# Nanobody substitutions against replication factor A protein 3

The target is replication factor A protein 3 from Marasmiaceae.

Target sequence: MDDKSPPVNSSMLPKFLGKKVRLTCKVINVNEQASRATVQASDGGDVVVQFYGDLEIKNTFIEVVGTVVDETTIKHEATINLGDELGM

Starting nanobody, numbered sequentially along the chain: QVQLQESGGGLVQPGGSLRLSCAASGSISSNNSMGWYRQTPGNQRELVATILNDGDAAYADSLKGRFTISRENAENTVYLQMNSLKPEDTAIYYCKYFAVSSSGKPSTYWGQGTQVTVSS

Predicted structure:
């Protein structure tokens, strides 16, 4: 793969430590005080997305671009809102 | 194999400061993250801060103004400076070392934990 932001699922995250990835996911839980979201990846695994400041989440389904900083944690860099239902 | 040596915990008054240290030794990968998690009874460990070998760091946002992570790569040591401590920061703080080998194999190591108690 020579894509700068390869698409990943939750099981792939450990192998991408320190690398920029794309994660398509469903938002499960938001903790606004910590600027943190728990999202569910396409393989069913939970991933923590750590934002800086205000969360950029407007839909149930989003694509997160960010840097993998732990085996289950992405440091958020960008959000693409994908929709709440049929648009997935 | 990696060994972690933690230090710096203890009892402190609200508003006080502590500095945690964690030194990693052994077979240190060039692609690693080190960081701090904390745990209170009945809850899962939560991220406090983590820092990649290149210095890129992530924090629990509610802690960012008070806590600073740094690392000294020559000694493979991570530090957590904790200022303006509140009773809510009382927890066991665990050092974590996570690495991916040149062949892509992940490994995770945890420290034994150090108690931080913030009490008036």
């Amino acid at each position: 793969m020579d894509d700068k932001s390869p698409p990943v699922n939750s099981s792939m995250l450990p192998k991408f430590l320190g690398k920029k990835v794309r994660l398509t996911c469903k938002v499960i839980n938001v903790n606004e005080q910590a600027s943190r979201a728990t999202v569910q990846a396409s393989d069913g695994g939970d991933v923590v997305v750590q934002f800086y400041g205000d969360l950029e989440i407007k839909n149930t389904f989003i694509e997160v671009v960010g840097t993998v900083v732990d085996e289950t944690t992405i440091k958020h860099e960008a959000t693409i809102n994908l929709g709440d239902e049929l648009g997935m | 194999q990696v060994q972690l040596q933690e230090s710096g915990g203890g009892l402190v008054q609200p508003g006080g400061s502590l500095r945690l240290s964690c030194a990693a030794s052994g077979s240190i990968s060039s692609n690693n993250s080190m960081g701090w998690y904390r745990q209170t009874p009945g809850n899962q460990r939560e991220l406090v801060a983590t820092i990649l070998n290149d210095g890129d760091a992530a924090y629990a946002d509610s802690l960012k103004g008070r806590f600073t992570i740094s690392r000294e790569n020559a000694e493979n040591t991570v530090y957590l400076q904790m200022n303006s401590l509140k009773p809510e920061d009382t927890a066991i703080y665990y050092c974590k070392y996570f690495a991916v080998s040149s062949s892509g194999k992940p490994s995770t190591y945890w420290g034994q934990g150090t108690q931080v108690t913030v009490s008036s």

All structures and outcomes here are computed predictions, and none has been measured.

## N to I at position 31

What does N to I at position 31 do to binding? It is predicted to weaken it, so the starting design stays. The binder's N31, in CDR1, hydrogen bonds to the backbone of target L17. Isoleucine has no polar side-chain group to offer, which may explain why the variant has no reliable pose.

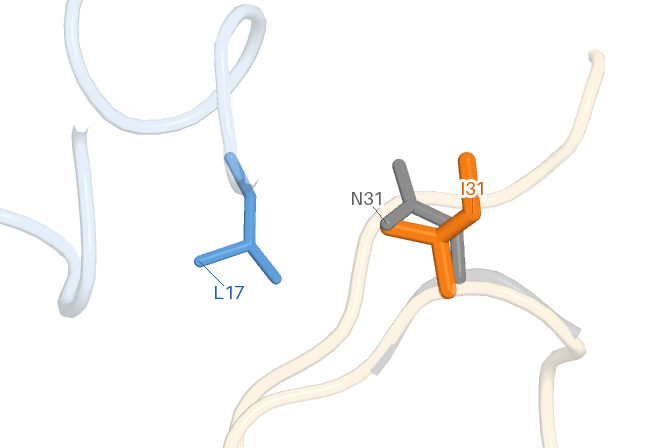
N to I at position 31 beside target L17, with the old side chain gray, the new one orange and target residues blue. Dashes in these pictures mark polar contacts in a single prediction; the discussion ignores those that don't recur across predictions.

## S to N at position 33

How does binding fare with S to N at position 33? It is predicted to be greatly impaired, and the substitution is dropped. S33, in CDR1, rests against target L17 and hydrogen bonds to the backbone of target V69. Asparagine is polar too, but probably too large here, and the model cannot place the binder with confidence.

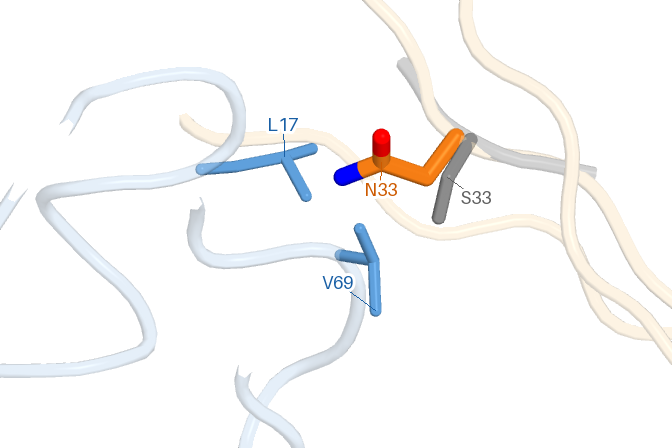
S to N at position 33, laid onto the earlier design's pose, with target L17 and V69.

## A to E at position 58

What happens to affinity with A to E at position 58? Predicted affinity falls sharply, so alanine stays. A58, in CDR2, lies against target K75. Glutamate might seem a natural partner for lysine, yet no dependable complex emerges. Lack of room may outweigh the attraction between charges.

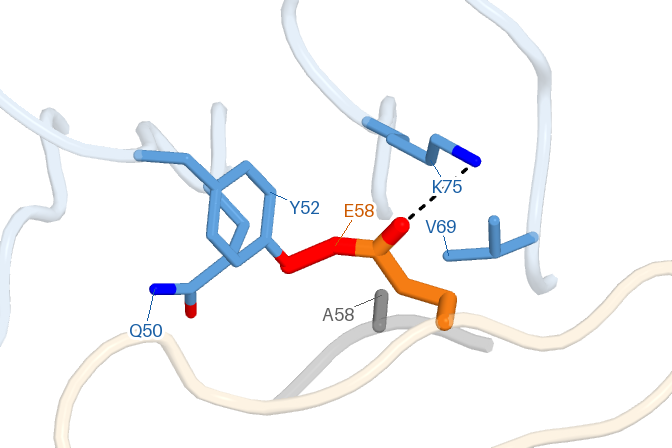
A to E at position 58, with target Q50, Y52, V69 and K75.

## P to T at position 106

Does P to T at position 106 sacrifice binding strength? No, predicted strength improves, making this the best design so far. Both residues at this CDR3 position touch P14, in a target helix. Elsewhere, binder E46 gains a salt bridge with target R36, and binder V100 reaches target K15. Removing proline's ring may let the loop settle more comfortably.

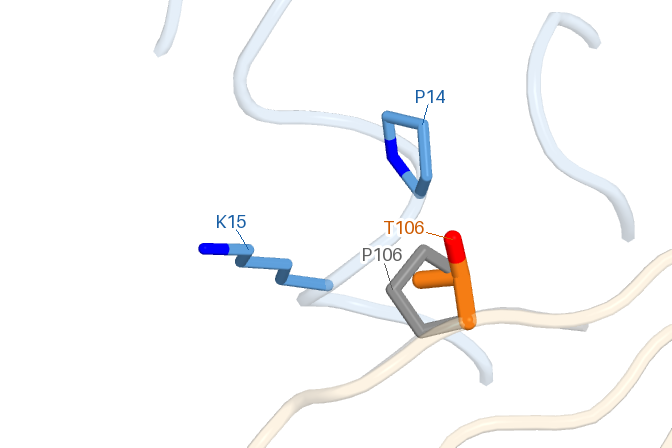
P to T at position 106, with target P14 and K15.

## N to I at position 31, alongside T106

What does N to I at position 31 do to binding with T106 in place? It weakens predicted binding severely against the best design so far, and is discarded. Isoleucine again replaces the hydrogen-bond partner of the target's L17 backbone, and again the pose is uncertain. The CDR1 position appears to need its polar group in both settings.

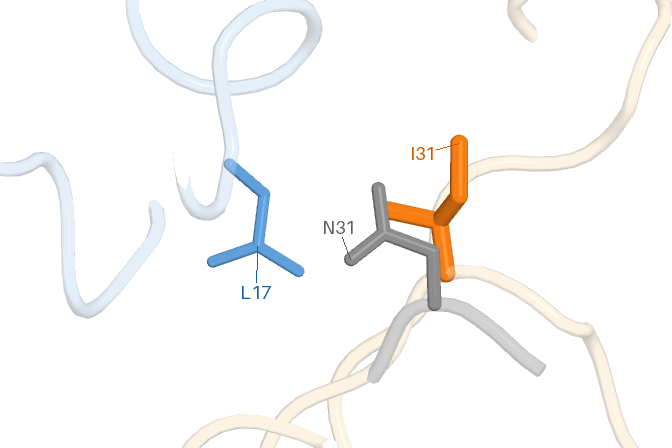
N to I at position 31, with target L17.

## T to R at position 106

How does T to R at position 106 affect binding? The model predicts a large impairment, so T106 remains. Arginine keeps the contact with target P14, and binder T50 gains a hydrogen bond to the target's V69 backbone. However, framework D61 loses its backbone bond to target A34, and framework K64 leaves target Y52. A long, positive side chain near target K15 may shift the whole binder.

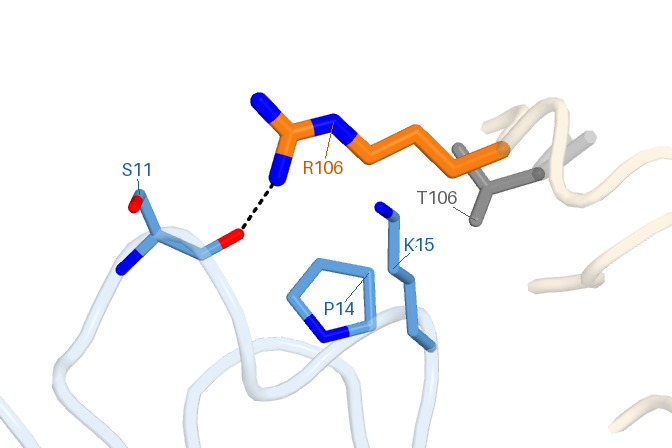
T to R at position 106, with target S11, P14 and K15.

## Y to R at position 59

What does Y to R at position 59 do to affinity? It raises predicted affinity, and R59 joins T106 in the best design so far. This CDR2 position has a backbone hydrogen bond with target Q50 both before and after. Neighbouring A58 now touches Q50, while binder E46 loses its salt bridge to target R36. Arginine makes no new contact itself, so the gain has no clear explanation.

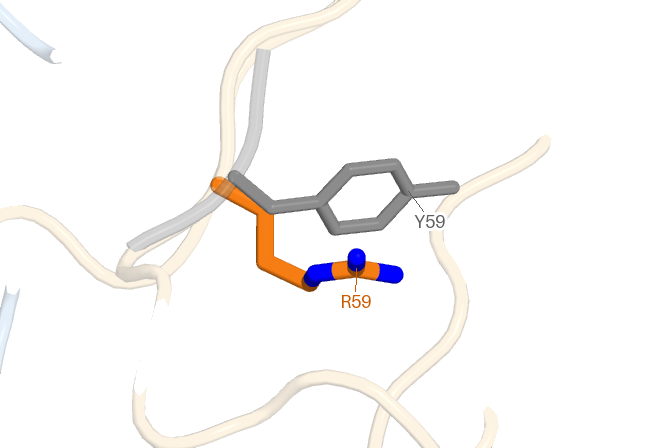
Y to R at position 59, with no target residue close enough to be drawn.

## G to D at position 104

Does G to D at position 104 cost binding strength? No, predicted strength is about the same, and the substitution is not adopted. G104, in CDR3, only grazes target K15. Aspartate lies against that lysine without forming a salt bridge, and binder A58 gains contact with target V69. Opposite charges at an exposed edge may gain little over contact with water.

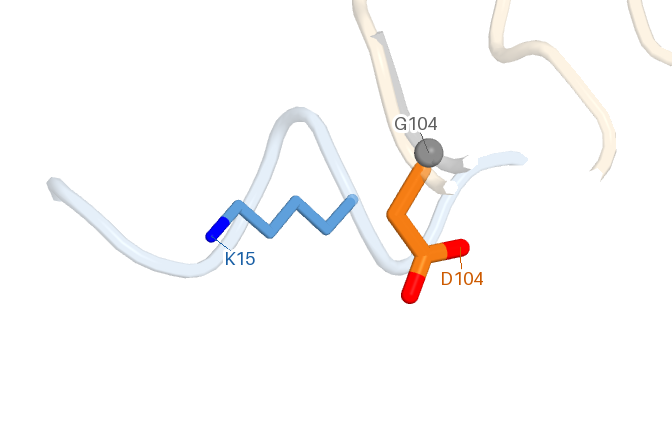
G to D at position 104, with target K15.

## L to Y at position 52

What does L to Y at position 52 do to binding? It is predicted to weaken it greatly, so leucine stays. L52, in CDR2, nestles against target L17, G18 and V69, a largely nonpolar patch. With tyrosine, the model finds no convincing arrangement. Its long, rigid ring probably does not fit the space leucine fills.

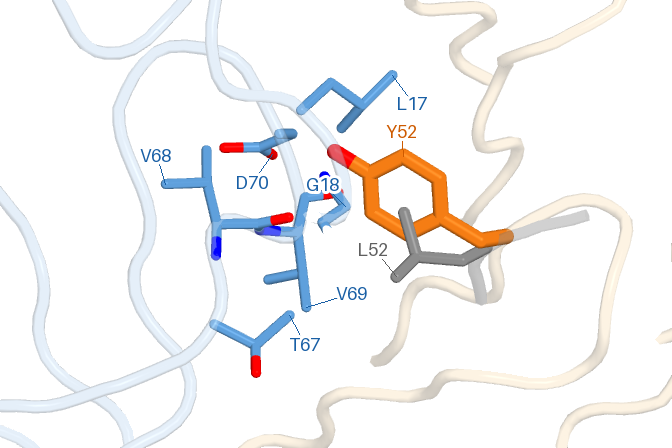
L to Y at position 52, laid onto the earlier design's pose, with target L17, G18, T67, V68, V69 and D70.

## F to L at position 98

How does binding fare with F to L at position 98? It is heavily impaired in the prediction, and F98 is kept. This CDR3 ring spans target P14, L17, D70 and E71, whereas leucine no longer reaches P14. Binder S33 gains contact with L17 and T50 bonds to the target's V69 backbone, but binder A58 and R59 both lose target Q50. The ring's breadth seems to help seat the binder.

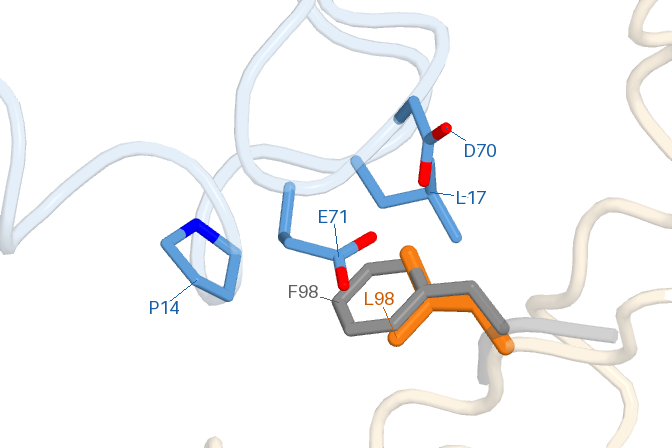
F to L at position 98, with target P14, L17, D70 and E71.

## S to L at position 33

What happens to affinity with S to L at position 33? Predicted affinity drops steeply, so serine stays. Leucine touches target L17 and D70 but gives up serine's hydrogen bond to the V69 backbone. Binder T50 also loses V69, A58 loses target Q50, and D61 loses its backbone bond to target A34. As with asparagine, extra bulk probably disturbs a close fit.

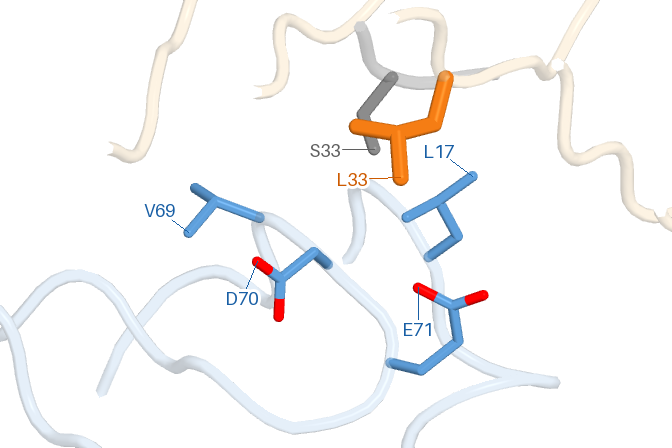
S to L at position 33, with target L17, V69, D70 and E71.

## A to Y at position 58

Does A to Y at position 58 sacrifice binding strength? Yes, predicted strength declines, and the substitution is set aside. Alanine touches target Q50 and K75, while tyrosine touches V69 and K75. The flanking binder residues lose their backbone hydrogen bonds, A57 with K75 and R59 with Q50. Taken with the glutamate result, this suggests that large side chains hold CDR2 away from the target's strands.

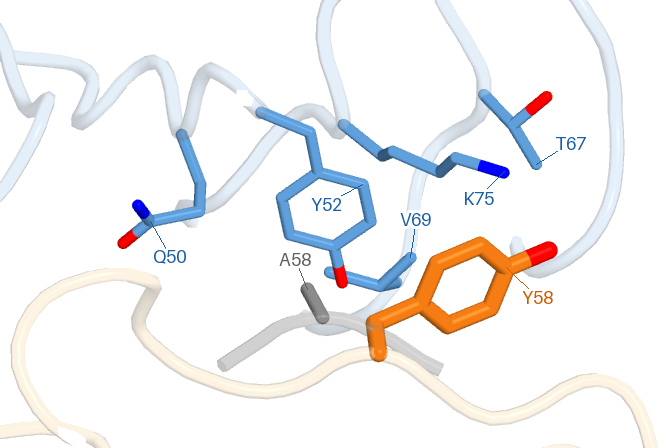
A to Y at position 58, with target Q50, Y52, T67, V69 and K75.

## V to R at position 100

What does V to R at position 100 do to binding? It weakens predicted binding greatly, so V100 remains. This CDR3 valine makes a hydrophobic contact with target L17. Arginine brings length and positive charge to that spot, close to target K15. Either could be responsible, but the pose is too uncertain to tell.

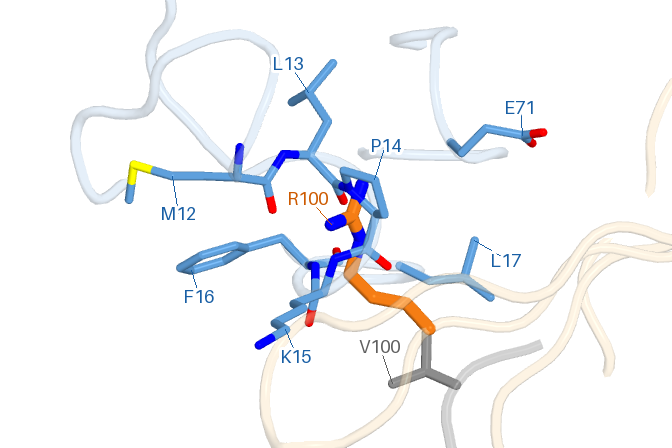
V to R at position 100, laid onto the earlier design's pose, with target M12, L13, P14, K15, F16, L17 and E71.

## D to H at position 56

How does D to H at position 56 affect binding? A large impairment is predicted, and aspartate is retained. D56, in CDR2, forms a salt bridge with target K75. Histidine lacks the negative charge and only brushes target T67, V69 and K75. Binder R59 and D61 lose their backbone bonds to target Q50 and A34, and F98 leaves target D70. The salt bridge may therefore steady much of the interface.

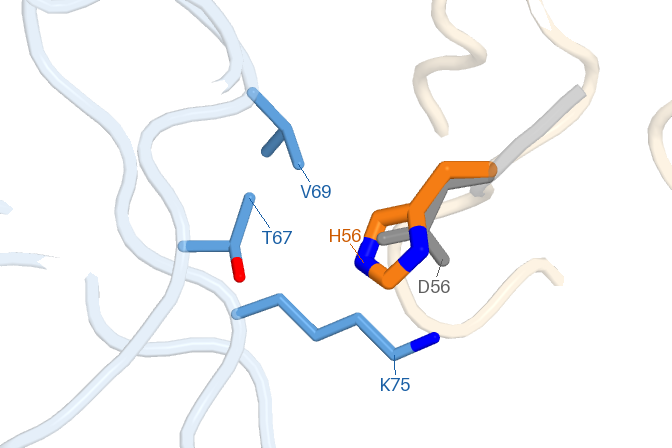
D to H at position 56, with target T67, V69 and K75.

## R to I at position 59

What does R to I at position 59 do to affinity? It leaves predicted affinity about unchanged, so R59 stays. The position's backbone hydrogen bond moves from target Q50 to Y52. Binder A58 trades Q50 for target V69, S33 gains target L17, and D61 gains Y52. Since isoleucine does about as well, arginine's advantage over tyrosine probably does not depend on charge.

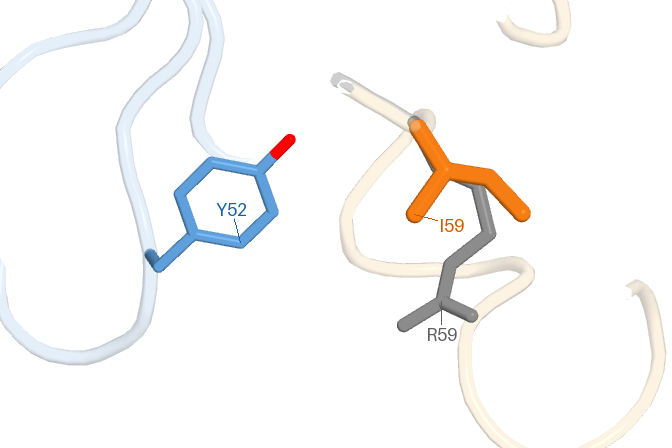
R to I at position 59, with target Y52.

## T to A at position 108

Does T to A at position 108 cost binding strength? No, predicted strength improves, and A108 joins R59 and T106 in the best design so far. T108, in CDR3, hydrogen bonds to target E71, which alanine scarcely reaches. Binder T50 gains a bond to the target's V69 backbone, T106 reaches target K15, and K96 lies against target D70 as F98 leaves it. The smaller residue may allow a better fit that outweighs the lost bond.

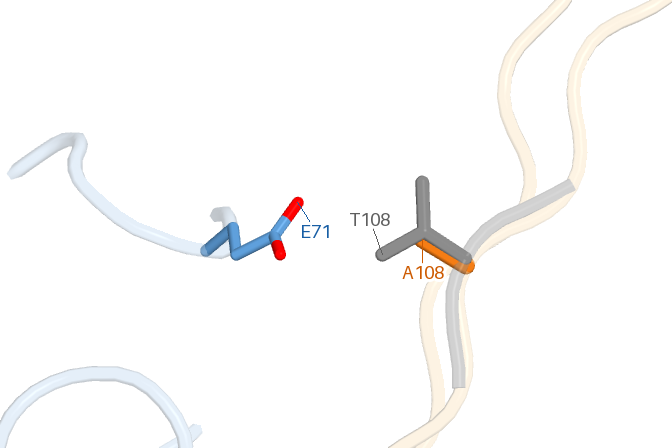
T to A at position 108, with target E71.

## V to W at position 100

What does V to W at position 100 do to binding? It is predicted to weaken it severely, and valine stays. V100 now touches both K15 and L17 of the target. Tryptophan is hydrophobic too, yet yields no trustworthy pose. Size is what it shares with arginine, so limited space is the likeliest explanation for both.

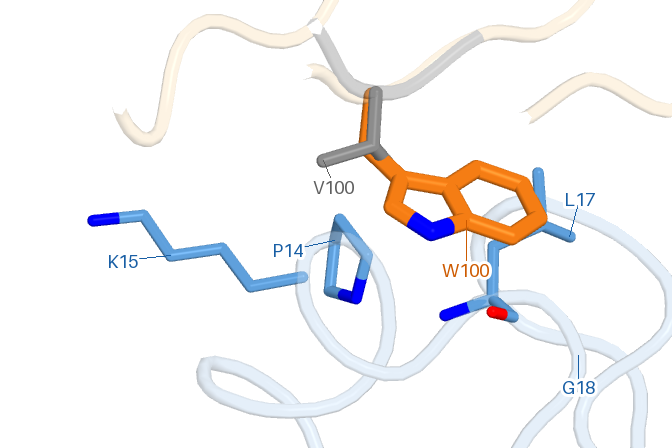
V to W at position 100, laid onto the earlier design's pose, with target P14, K15, L17 and G18.

## A to M at position 57

How does binding fare with A to M at position 57? It is essentially unchanged in the model, and methionine is not carried forward. A57, in CDR2, has a backbone hydrogen bond with target K75, whereas M57 makes only glancing contact. The side chain probably points away from the target, and losing this bond alone seems to cost little.

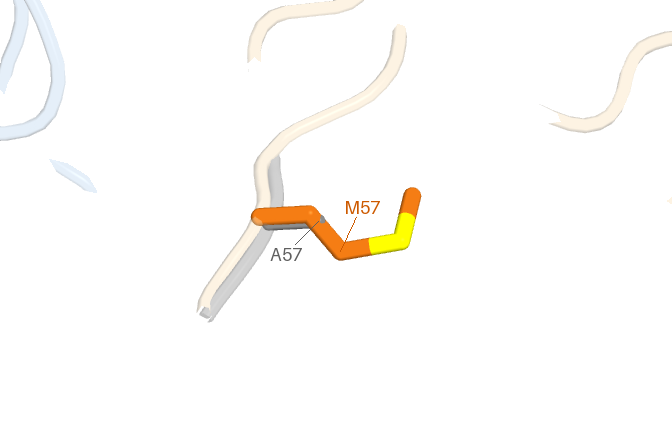
A to M at position 57, with no target residue close enough to be drawn.

## L to I at position 52

What happens to affinity with L to I at position 52? Predicted affinity falls, so L52 is kept. Isoleucine retains target V69 but loses L17 and G18. Binder D56 and A57 lose their bonds to target K75, and D61 loses its backbone bond to target A34, although framework L63 now touches A34. Isoleucine matches leucine in size but branches nearer the backbone, so shape appears to matter, as it does with tyrosine.

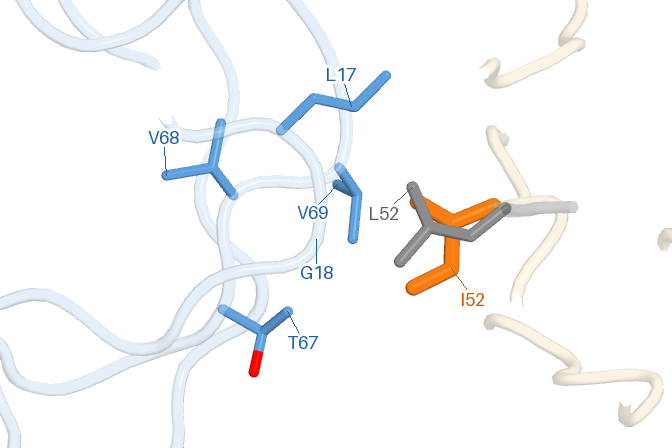
L to I at position 52, with target L17, G18, T67, V68 and V69.

## The resulting design

Which design is best overall? It combines P to T at position 106, Y to R at position 59 and T to A at position 108. It is predicted to bind far better than the starting design, with moderate confidence in the modelled interface.

Final sequence: QVQLQESGGGLVQPGGSLRLSCAASGSISSNNSMGWYRQTPGNQRELVATILNDGDAARADSLKGRFTISRENAENTVYLQMNSLKPEDTAIYYCKYFAVSSSGKTSAYWGQGTQVTVSS

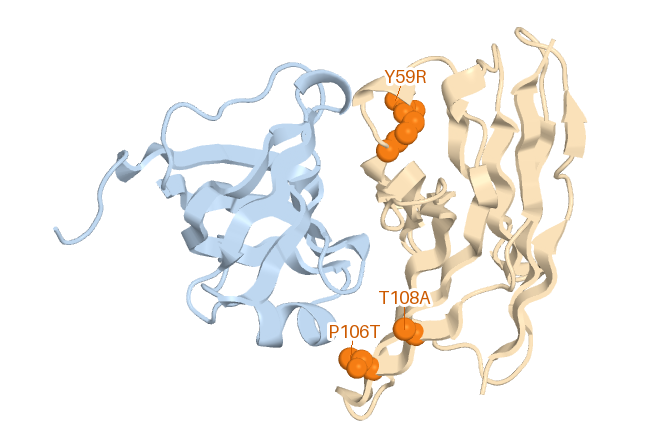
The whole final complex, with the target pale blue, the binder pale orange and side chains that differ from the start as orange spheres.

## What does this target want from a binder?

The predictions favor closely fitted nonpolar side chains around target P14, L17 and V69: leucine at binder position 52, an aromatic ring at 98 and a compact valine at 100. Beside them, they favor polar N31 and small, polar S33, which hydrogen bond to the target backbone at L17 and V69.

Charge pairing is favored between binder D56 and target K75. Binder K96 pairs with target D70 and E71, while Y37, T50 and D61 add hydrogen bonds, though these positions are untested. A small residue at 58 appears to keep the CDR2 backbone close to the target.

Modelled gains come at the margins, from threonine at 106, arginine or isoleucine in place of tyrosine at 59, and alanine at 108. Positions 57 and 104 tolerate the substitutions tried without benefit. The predictions argue against extra bulk at 33, 58 and 100, arginine at 106, reshaping 52, shrinking 98, and removing the polar group at 31 or the negative charge at 56.